Interviewer: What is the target, and where does the binder start?

Designer: The target is the pyridoxamine 5'-phosphate oxidase N-terminal domain-containing protein from Candidatus Bathyarchaeota archaeon.

Target sequence: MSGSKEDAVREVMAHFQRQNIIQMATVEGDQPRVRPVTLIHLDDELYVITGARGGAETGKVRQIKENPKVEFYMAIQGEGGQGFVRGETVASIVDDPEFKERLYGEIDWASNYFDGPEDPSYVLLFMEPKAFHYRKPGEYDIVQVEVS

Starting binder, a 71-residue minibinder: QSREEYRQFFEEALALLEQAMESGKDPEYYAKMYRRVRRMYEKAKESGDEEEMEQLYMQMMDMMFDIFDDQ

Predicted structure:
């Protein structure tokens, strides 16, 4: 390995496809909550689109407003077998209508999901990674990778 | 997954949404969700690309979890 943090982060980020099914954990008070979501990897940034009724009033959105610490798990497959990424993130709601519209246009099938970028069910989350816990496919050890 | 397996998964999702429309407390919401999954299913049926079918299936599953789990 080159020994740089940037190289390690780049290696982890290379496992994200444009869209990924992940398990996303939030906190409601002292109660962990978990559900599958689609994680979007675009321009080396990570987003989640939630399609639940009312968006801002769904459980995950309320929970993130109260505590933005969000972790996710993503199983990965590689040449050496199976591995995973656990991502420690800080999540935020993207409210800028122009940015939401631009991101909507970058997802070529979003119109199957929503009635347009102004659909009230279209809520966009930005997932800012702080650290990854990474098991490279085919290896036993879990490596903590700091982002920044 | 084969094209027939993906077709079955879509039809099961549509059936669940139809049941929710008929006995749920918010039938207009479930009718809207049914139409969205229906559009995804029609696109999947017309696709000759298995990767596109899989992506539509994964998106449908994500949507179904949002509809029924995060309420």
């Amino acid at each position: 390995m080159s020994g740089s943090k940037e190289d390690a982060v780049r290696e982890v980020m290379a496992h994200f496809q444009r869209q990924n099914i992940i398990q996303m954990a939030t906190v409601e008070g002292d109660q962990p909550r978990v559900r599958p979501v689609t994680l979007i990897h675009l321009d080396d940034e990570l987003y989640v689109i939630t399609g639940a009724r009312g968006g801002a009033e769904t459980g995950k959105v309320r929970q993130i407003k109260e505590n933005p610490k969000v972790e996710f798990y993503m199983a990965i497959q590689g040449e050496g077998g199976q591995g995973f990424v656990r991502g420690e993130t800080v999540a935020s709601i993207v409210d800028d209508p122009e940015f939401k519209e631009r991101l909507y246009g970058e997802i070529d099938w979003a119109s199957n999901y929503f009635d347009g970028p102004e659909d009230p069910s279209y809520v966009l989350l930005f997932m800012e990674p702080k650290a990854f816990h990474y098991r490279k496919p085919g290896e036993y050890d879990i490596v903590q990778v700091e982002v920044s | 997954q084969s094209r027939e397996e993906y077709r079955q998964f879509f039809e099961e999702a549509l059936a669940l949404l139809e049941q929710a429309m008929e006995s749920g407390k918010d039938p207009e919401y479930y009718a809207k969700m049914y139409r969205r999954v229906r559009r995804m299913y029609e696109k999947a049926k017309e696709s000759g690309d298995e990767e596109e079918m899989e992506q539509l299936y994964m998106q449908m599953m994500d949507m179904m979890f949002d509809i029924f789990d995060d309420q």

Every structure and every ranking discussed here comes from computer prediction; no binding has been tested at the bench.

Interviewer: The first mutant is M40T + K43R + Q59F, with two changes on helix 2 and one on helix 3. How does it fare against the starting design?

Designer: It ranks better, and all three mutations carry forward. Q59 already rests on the target's W109 and Y113; F59 covers those two plus I49 and F114. R43 gains a salt bridge with the target's D108, while T40 touches N112 and Y113 less than M40 did. An aromatic ring among aromatic neighbors plausibly helps, but the three changes aren't separated.

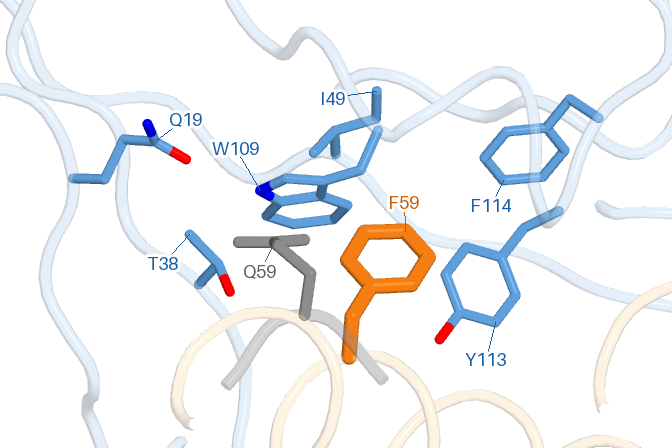
Q59F in close-up, old side chain gray, new one orange and target residues blue, including W109, Y113 and F114. In every panel, a dashed line is a polar contact in that particular model; some don't hold up in repeat predictions, and the text doesn't count them.

Interviewer: Next is R43L + M61A, on helices 2 and 3. What happens?

Designer: Predicted affinity decreases, so the current lead stays. In the lead, R43 pairs with the target's D108 and lies along W109, while M61 covers P36. The mutant has no reliable modelled pose, so its new contacts can't be read. Leucine can't replace arginine's charge, and alanine offers less surface than methionine; either loss could matter.

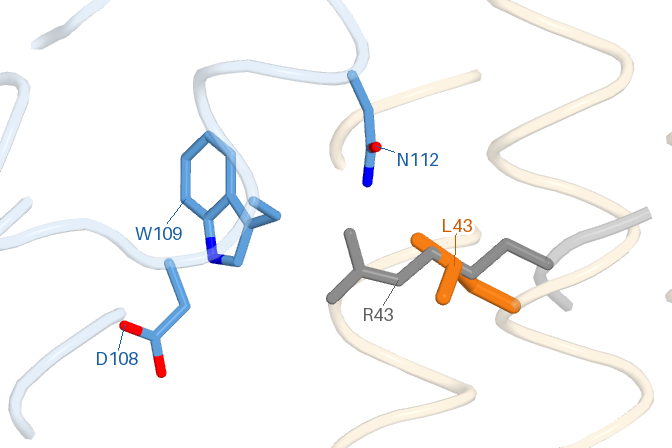
R43L in close-up, with the target's D108, W109 and N112.

Interviewer: D70E changes one acid for another near the end of helix 3. Does it matter?

Designer: Yes, it is predicted to be advantageous, and E70 joins the current lead. D70 only grazes the target's R62, whereas E70 forms a salt bridge with R53. Binder residues D26 and Y30 also come to rest on R53. Pairing opposite charges probably helps, although the whole pose shifts and R43 gives up its salt bridge with D108.

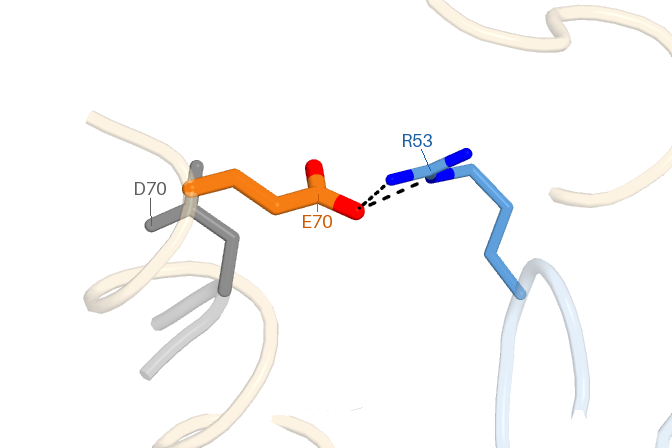
D70E in close-up, beside the target's R53.

Interviewer: Then R36A + M58R + E70R, one mutation on helix 2 and two on helix 3?

Designer: Predicted affinity falls steeply, and the lead is unchanged. R36 had bonded to Y113's backbone and paired with D115; M58 had covered the target's I21, P36 and V37; E70 had held R53. No trustworthy pose replaces these contacts. R70 would set positive charge near positive R53, a likely problem, but the blame can't be divided among the three.

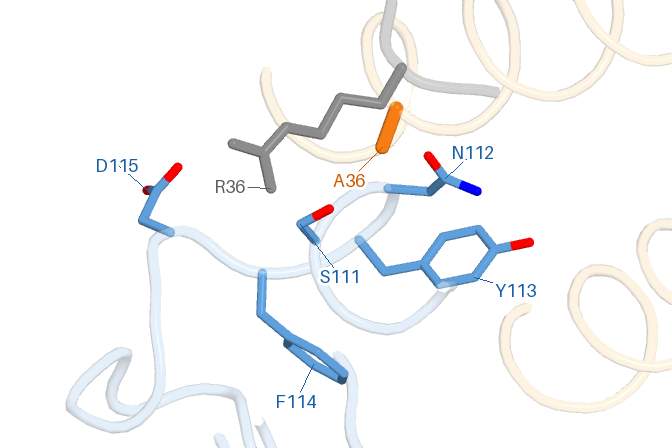
R36A laid onto the earlier design's pose, with the target's N112, Y113, F114 and D115.

Interviewer: What about A31G + M64I, on helices 2 and 3?

Designer: This mutant ranks worse and is dropped. Neither position touches the target steadily before or after, so the contacts don't explain the loss. Glycine tends to loosen helices, which may contribute, but the pair isn't separated.

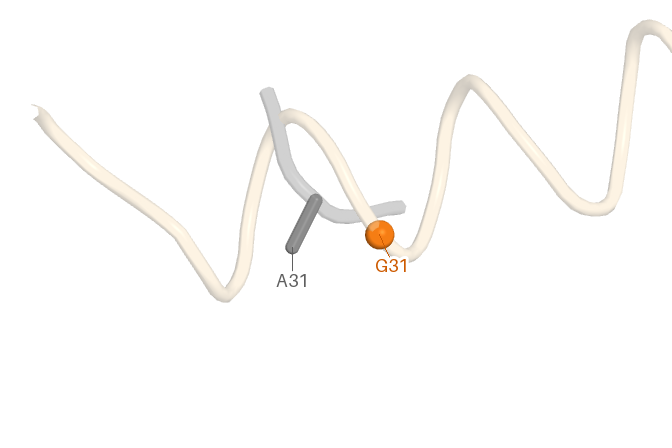
A31G in close-up, with no target residue near enough to be drawn.

Interviewer: Now Y29D + M33W on helix 2, with F65K on helix 3?

Designer: The combination is predicted to be badly damaging, so the current lead stands. D29 does gain a salt bridge with the target's R53, but Y29's contact with A52 disappears. W33 makes only light contacts, and K65 still lies against R35, now bringing one positive charge to another. That mismatch may hurt. The pose also shifts, losing K32's salt bridge with D115, so no single mutation takes the blame.

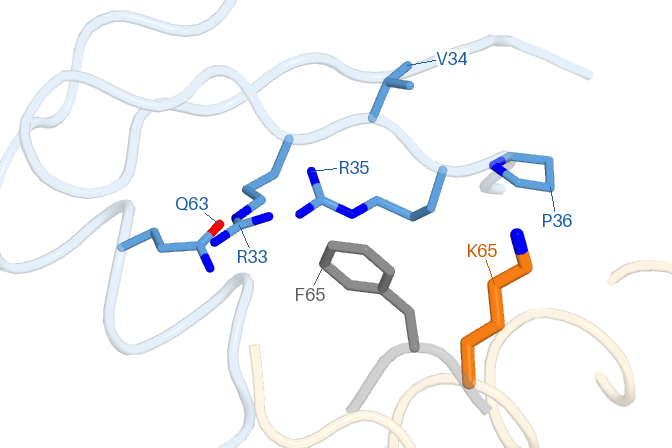
F65K in close-up, with the target's R33, R35, P36 and Q63.

Interviewer: The next mutant is D26A + Y30L + E54S, spanning the loop before helix 2, helix 2 itself and helix 3. Its result?

Designer: A large predicted loss, and nothing carries forward. In the lead, D26 and Y30 both rest on the target's R53, while E54 only brushes I21. The mutant's pose is too uncertain to show what remains. Losing D26's negative charge beside R53 is a plausible cost, though not an isolated one.

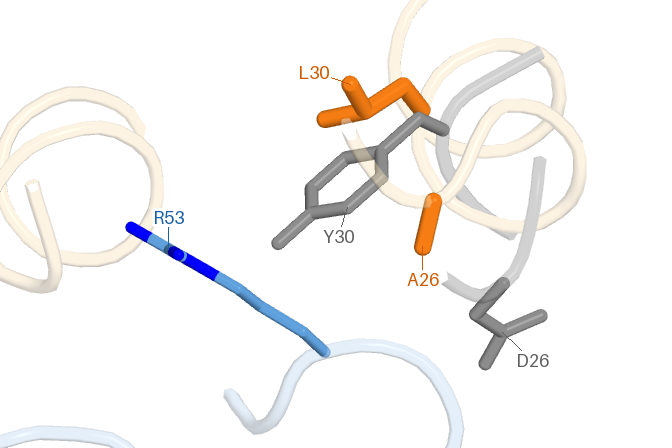
D26A and Y30L in close-up, around the target's R53.

Interviewer: M53L is a single swap of one greasy side chain for another on helix 3. Is it neutral?

Designer: No, it ranks worse, and M53 stays. Neither side chain steadily touches the target, so any effect is indirect. The pose moves: D26 and Y30 leave R53, and L56 leaves Y113, while R36 gains a salt bridge with D119. Why this swap shifts the binder isn't clear from the contacts.

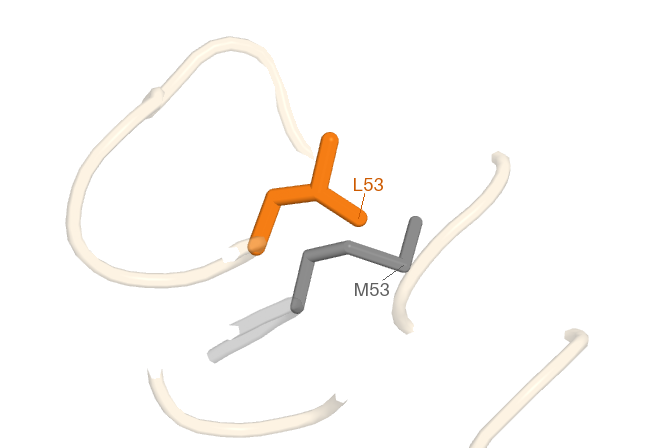
M53L, with the old binder laid onto the new pose and no target residue near enough to be drawn.

Interviewer: How about E54R + Q55P + F59L, all on helix 3?

Designer: Predicted affinity falls by a large margin, so the lead is untouched. Q55 had bonded to the target's T38 and rested on W109, and F59 had covered Y113 and F114. No dependable pose shows what replaces them. Proline commonly disrupts a helix, making Q55P a suspect, but its partners changed too.

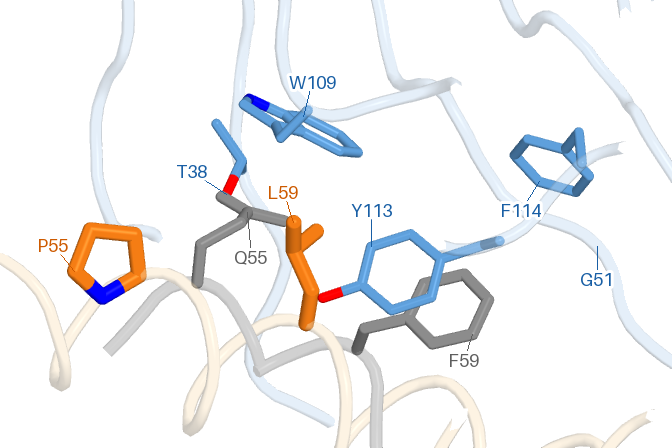
Q55P and F59L laid onto the earlier design's pose, with the target's T38, W109, Y113 and F114.

Interviewer: D69E, alone this time, lengthens an acid on helix 3. Better or worse?

Designer: Worse, by a clear predicted margin, and D69 stays. Both acids merely graze the target's G59. Elsewhere, E70 loses its salt bridge with R53 and D26 its contact there, while F59 gains W109 and M63 gains Y113. The lost charge pairing on R53 may outweigh those gains.

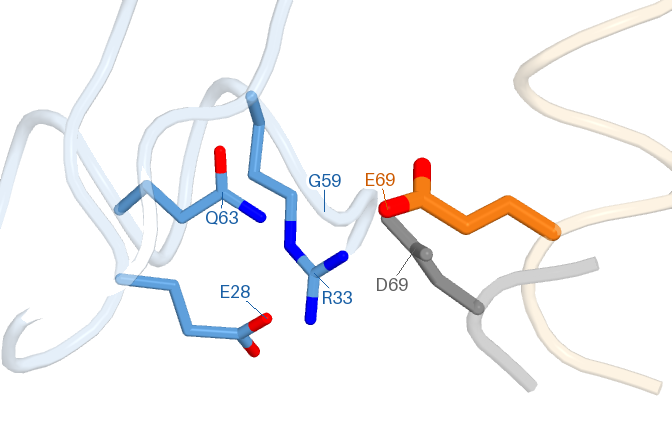
D69E in close-up, with the target's E28, R33, G59 and Q63.

Interviewer: D69E comes up again, now as R36K + V37M + D69E, with the first two on helix 2. What changes?

Designer: Predicted affinity rises sharply, and all three mutations enter the current lead. K36 keeps R36's salt bridge with the target's D115 and lies across N112, Y113 and F114, though it gives up the bond to Y113's backbone. M37 reaches Y113, which V37 did not, and E69 now bonds to Q63. Added greasy contact on Y113 may help. D69E alone lowered the ranking, so it doesn't explain the gain by itself, and the other two aren't separated.

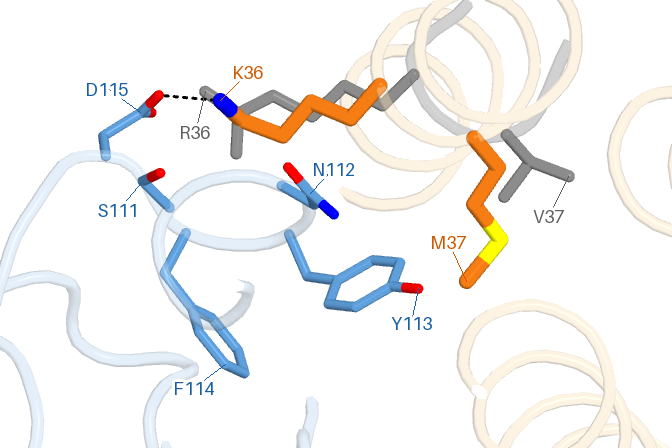
R36K and V37M in close-up, with the target's N112, Y113, F114 and D115.

Interviewer: F10I + A13G on helix 1, plus E69D on helix 3?

Designer: This mutant ranks level with the lead, so it is tolerated but not adopted. Positions 10 and 13 don't touch the target in either version. D69 loses the bond to Q63 and sits lightly near R35. That bond therefore seems dispensable here, unless the helix 1 changes offset its loss.

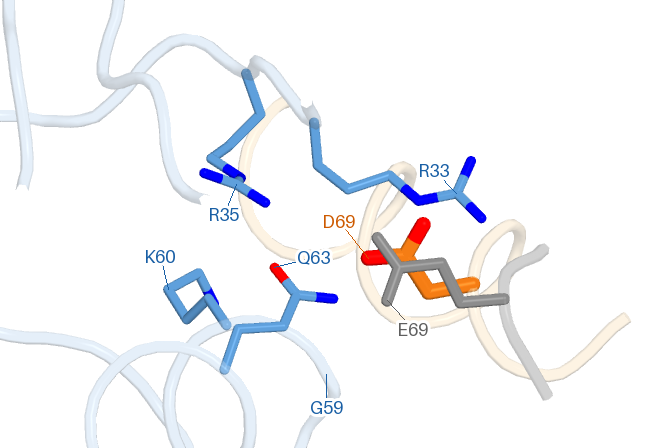
E69D in close-up, with the target's R33, R35, K60 and Q63.

Interviewer: M61V tests a single position on helix 3. How does it do?

Designer: It is predicted to be severely damaging, and M61 stays. M61 covers the target's P36; V61 only skims I21. The pose shifts as well, and K32 loses its salt bridge with D119. Valine is smaller than methionine, so lost greasy contact with P36 is the likeliest reason.

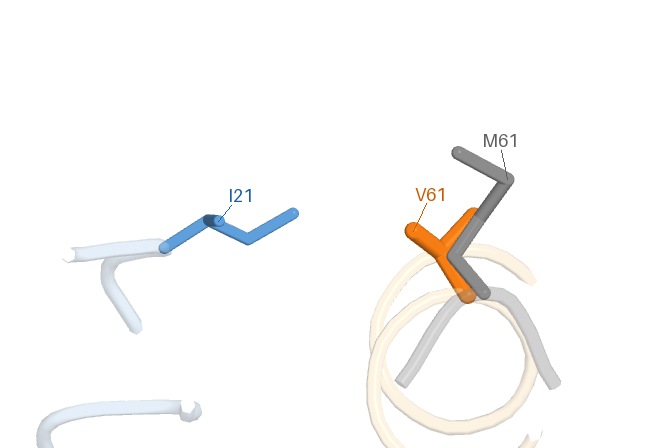
M61V, with the old binder laid onto the new pose, near the target's I21.

Interviewer: Then Q55F + M58Q + E70Q, three mutations along helix 3?

Designer: Far worse in the ranking, and none is kept. Q55 lies on W109 and Y113 and bonds to Y113; F55 turns up against Q19, N20 and I21 instead. Q58 loses P36, and Q70 loses the salt bridge with R53. Glutamine carries no charge to pair with R53, a probable cost, but the three losses arrive together.

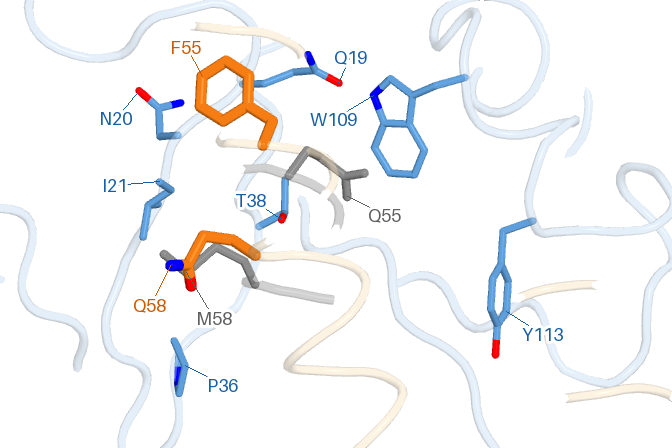
Q55F and M58Q in close-up, with the target's Q19, I21, P36, W109 and Y113.

Interviewer: E70D reverts that position to its original acid. What does it do?

Designer: Essentially nothing to predicted affinity; it is tolerated, and E70 remains in the lead. D70 keeps the salt bridge with the target's R53, though Y30 loses a hydrogen bond there. Negative charge paired with R53 seems to matter more than side-chain length.

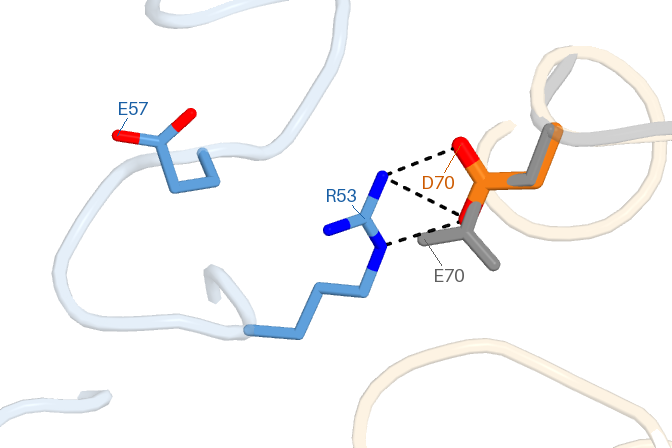
E70D in close-up, with the target's R53 and E57.

Interviewer: T40A + D66F + E69Q, on helix 2 and helix 3?

Designer: A steep predicted loss, so the lead holds. T40 rests on the target's N112, D66 pairs with K60 and touches T58, and E69 bonds to Q63. No credible pose shows their replacements. Phenylalanine can't offer K60 a negative charge, a likely part of the loss, though three positions changed.

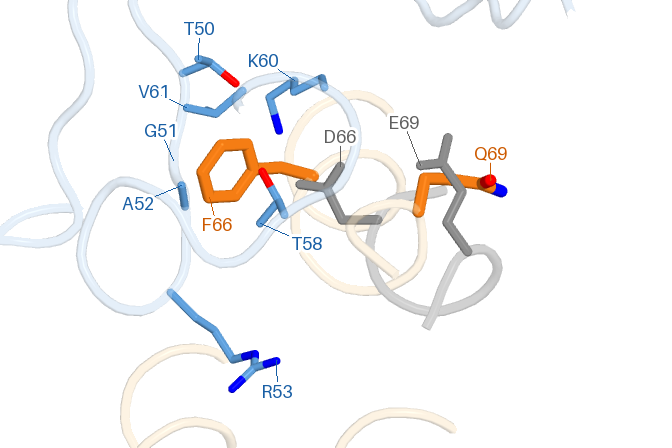
D66F and E69Q laid onto the earlier design's pose, with the target's T50, R53, T58 and K60.

Interviewer: And M58V + F65A, both on helix 3?

Designer: Predicted affinity increases, and both mutations become part of the current lead. V58 keeps M58's contacts with the target's I21 and P36 and adds V37. A65 gives up most of F65's contact with R35 and P36. A compact greasy side chain appears to suit position 58, but the pair isn't separated.

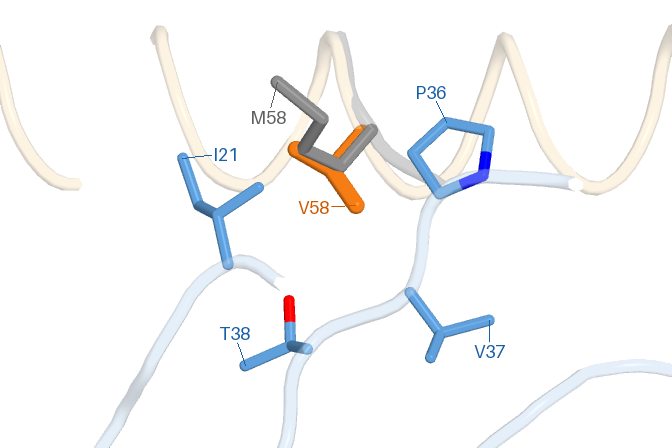
M58V in close-up, with the target's I21, P36, V37 and T38.

Interviewer: Which design is the overall best?

Designer: That last mutant, which ranks far better than the starting design in the predictions.

Final binder: QSREEYRQFFEEALALLEQAMESGKDPEYYAKMYRKMRRTYERAKESGDEEEMEQLYVFMMDMMADIFEEQ

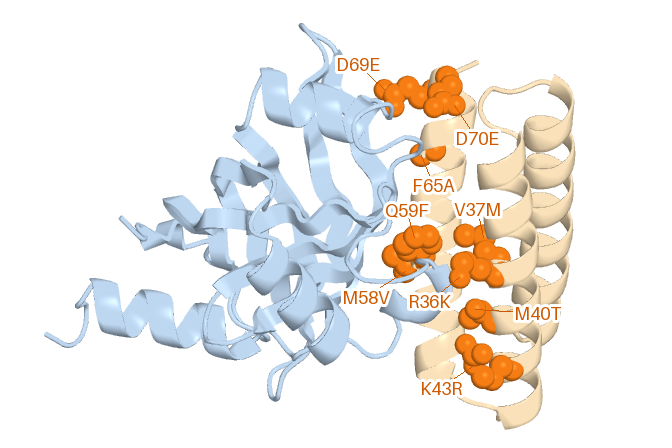
The whole final complex, target pale blue and binder pale orange, with side chains that differ from the start shown as orange spheres.

Interviewer: So what does this target want from a binder?

Designer: The predictions favor negative charge facing the target's R53 and K60. Position 70 accepts either acid while it holds R53; D26 also sits there, and D62 and D66 pair with K60. Avoid neutral or positive replacements at these sites, though those tested came only in combinations.

On helix 2, positive side chains at 32 and 36 suit the target's D115 and D119. Lysine at 36 belongs to the largest gain, alongside M37, which rests on Y113.

On helix 3, Q55 and F59 cover W109 and Y113, and proline at 55 is a poor bet. Along I21, P36 and V37, the predictions favor greasy side chains: valine at 58 and, most clearly, methionine at 61, where valine alone is costly. Arginine and glutamine at 58 appear only in losing combinations. At 65, alanine is acceptable, while lysine beside R35 looks risky.

Position 69 depends on its surroundings, so its acid's length is no firm rule. And residues away from the target still count: M53L alone lowers the predicted ranking without any direct contact to explain it.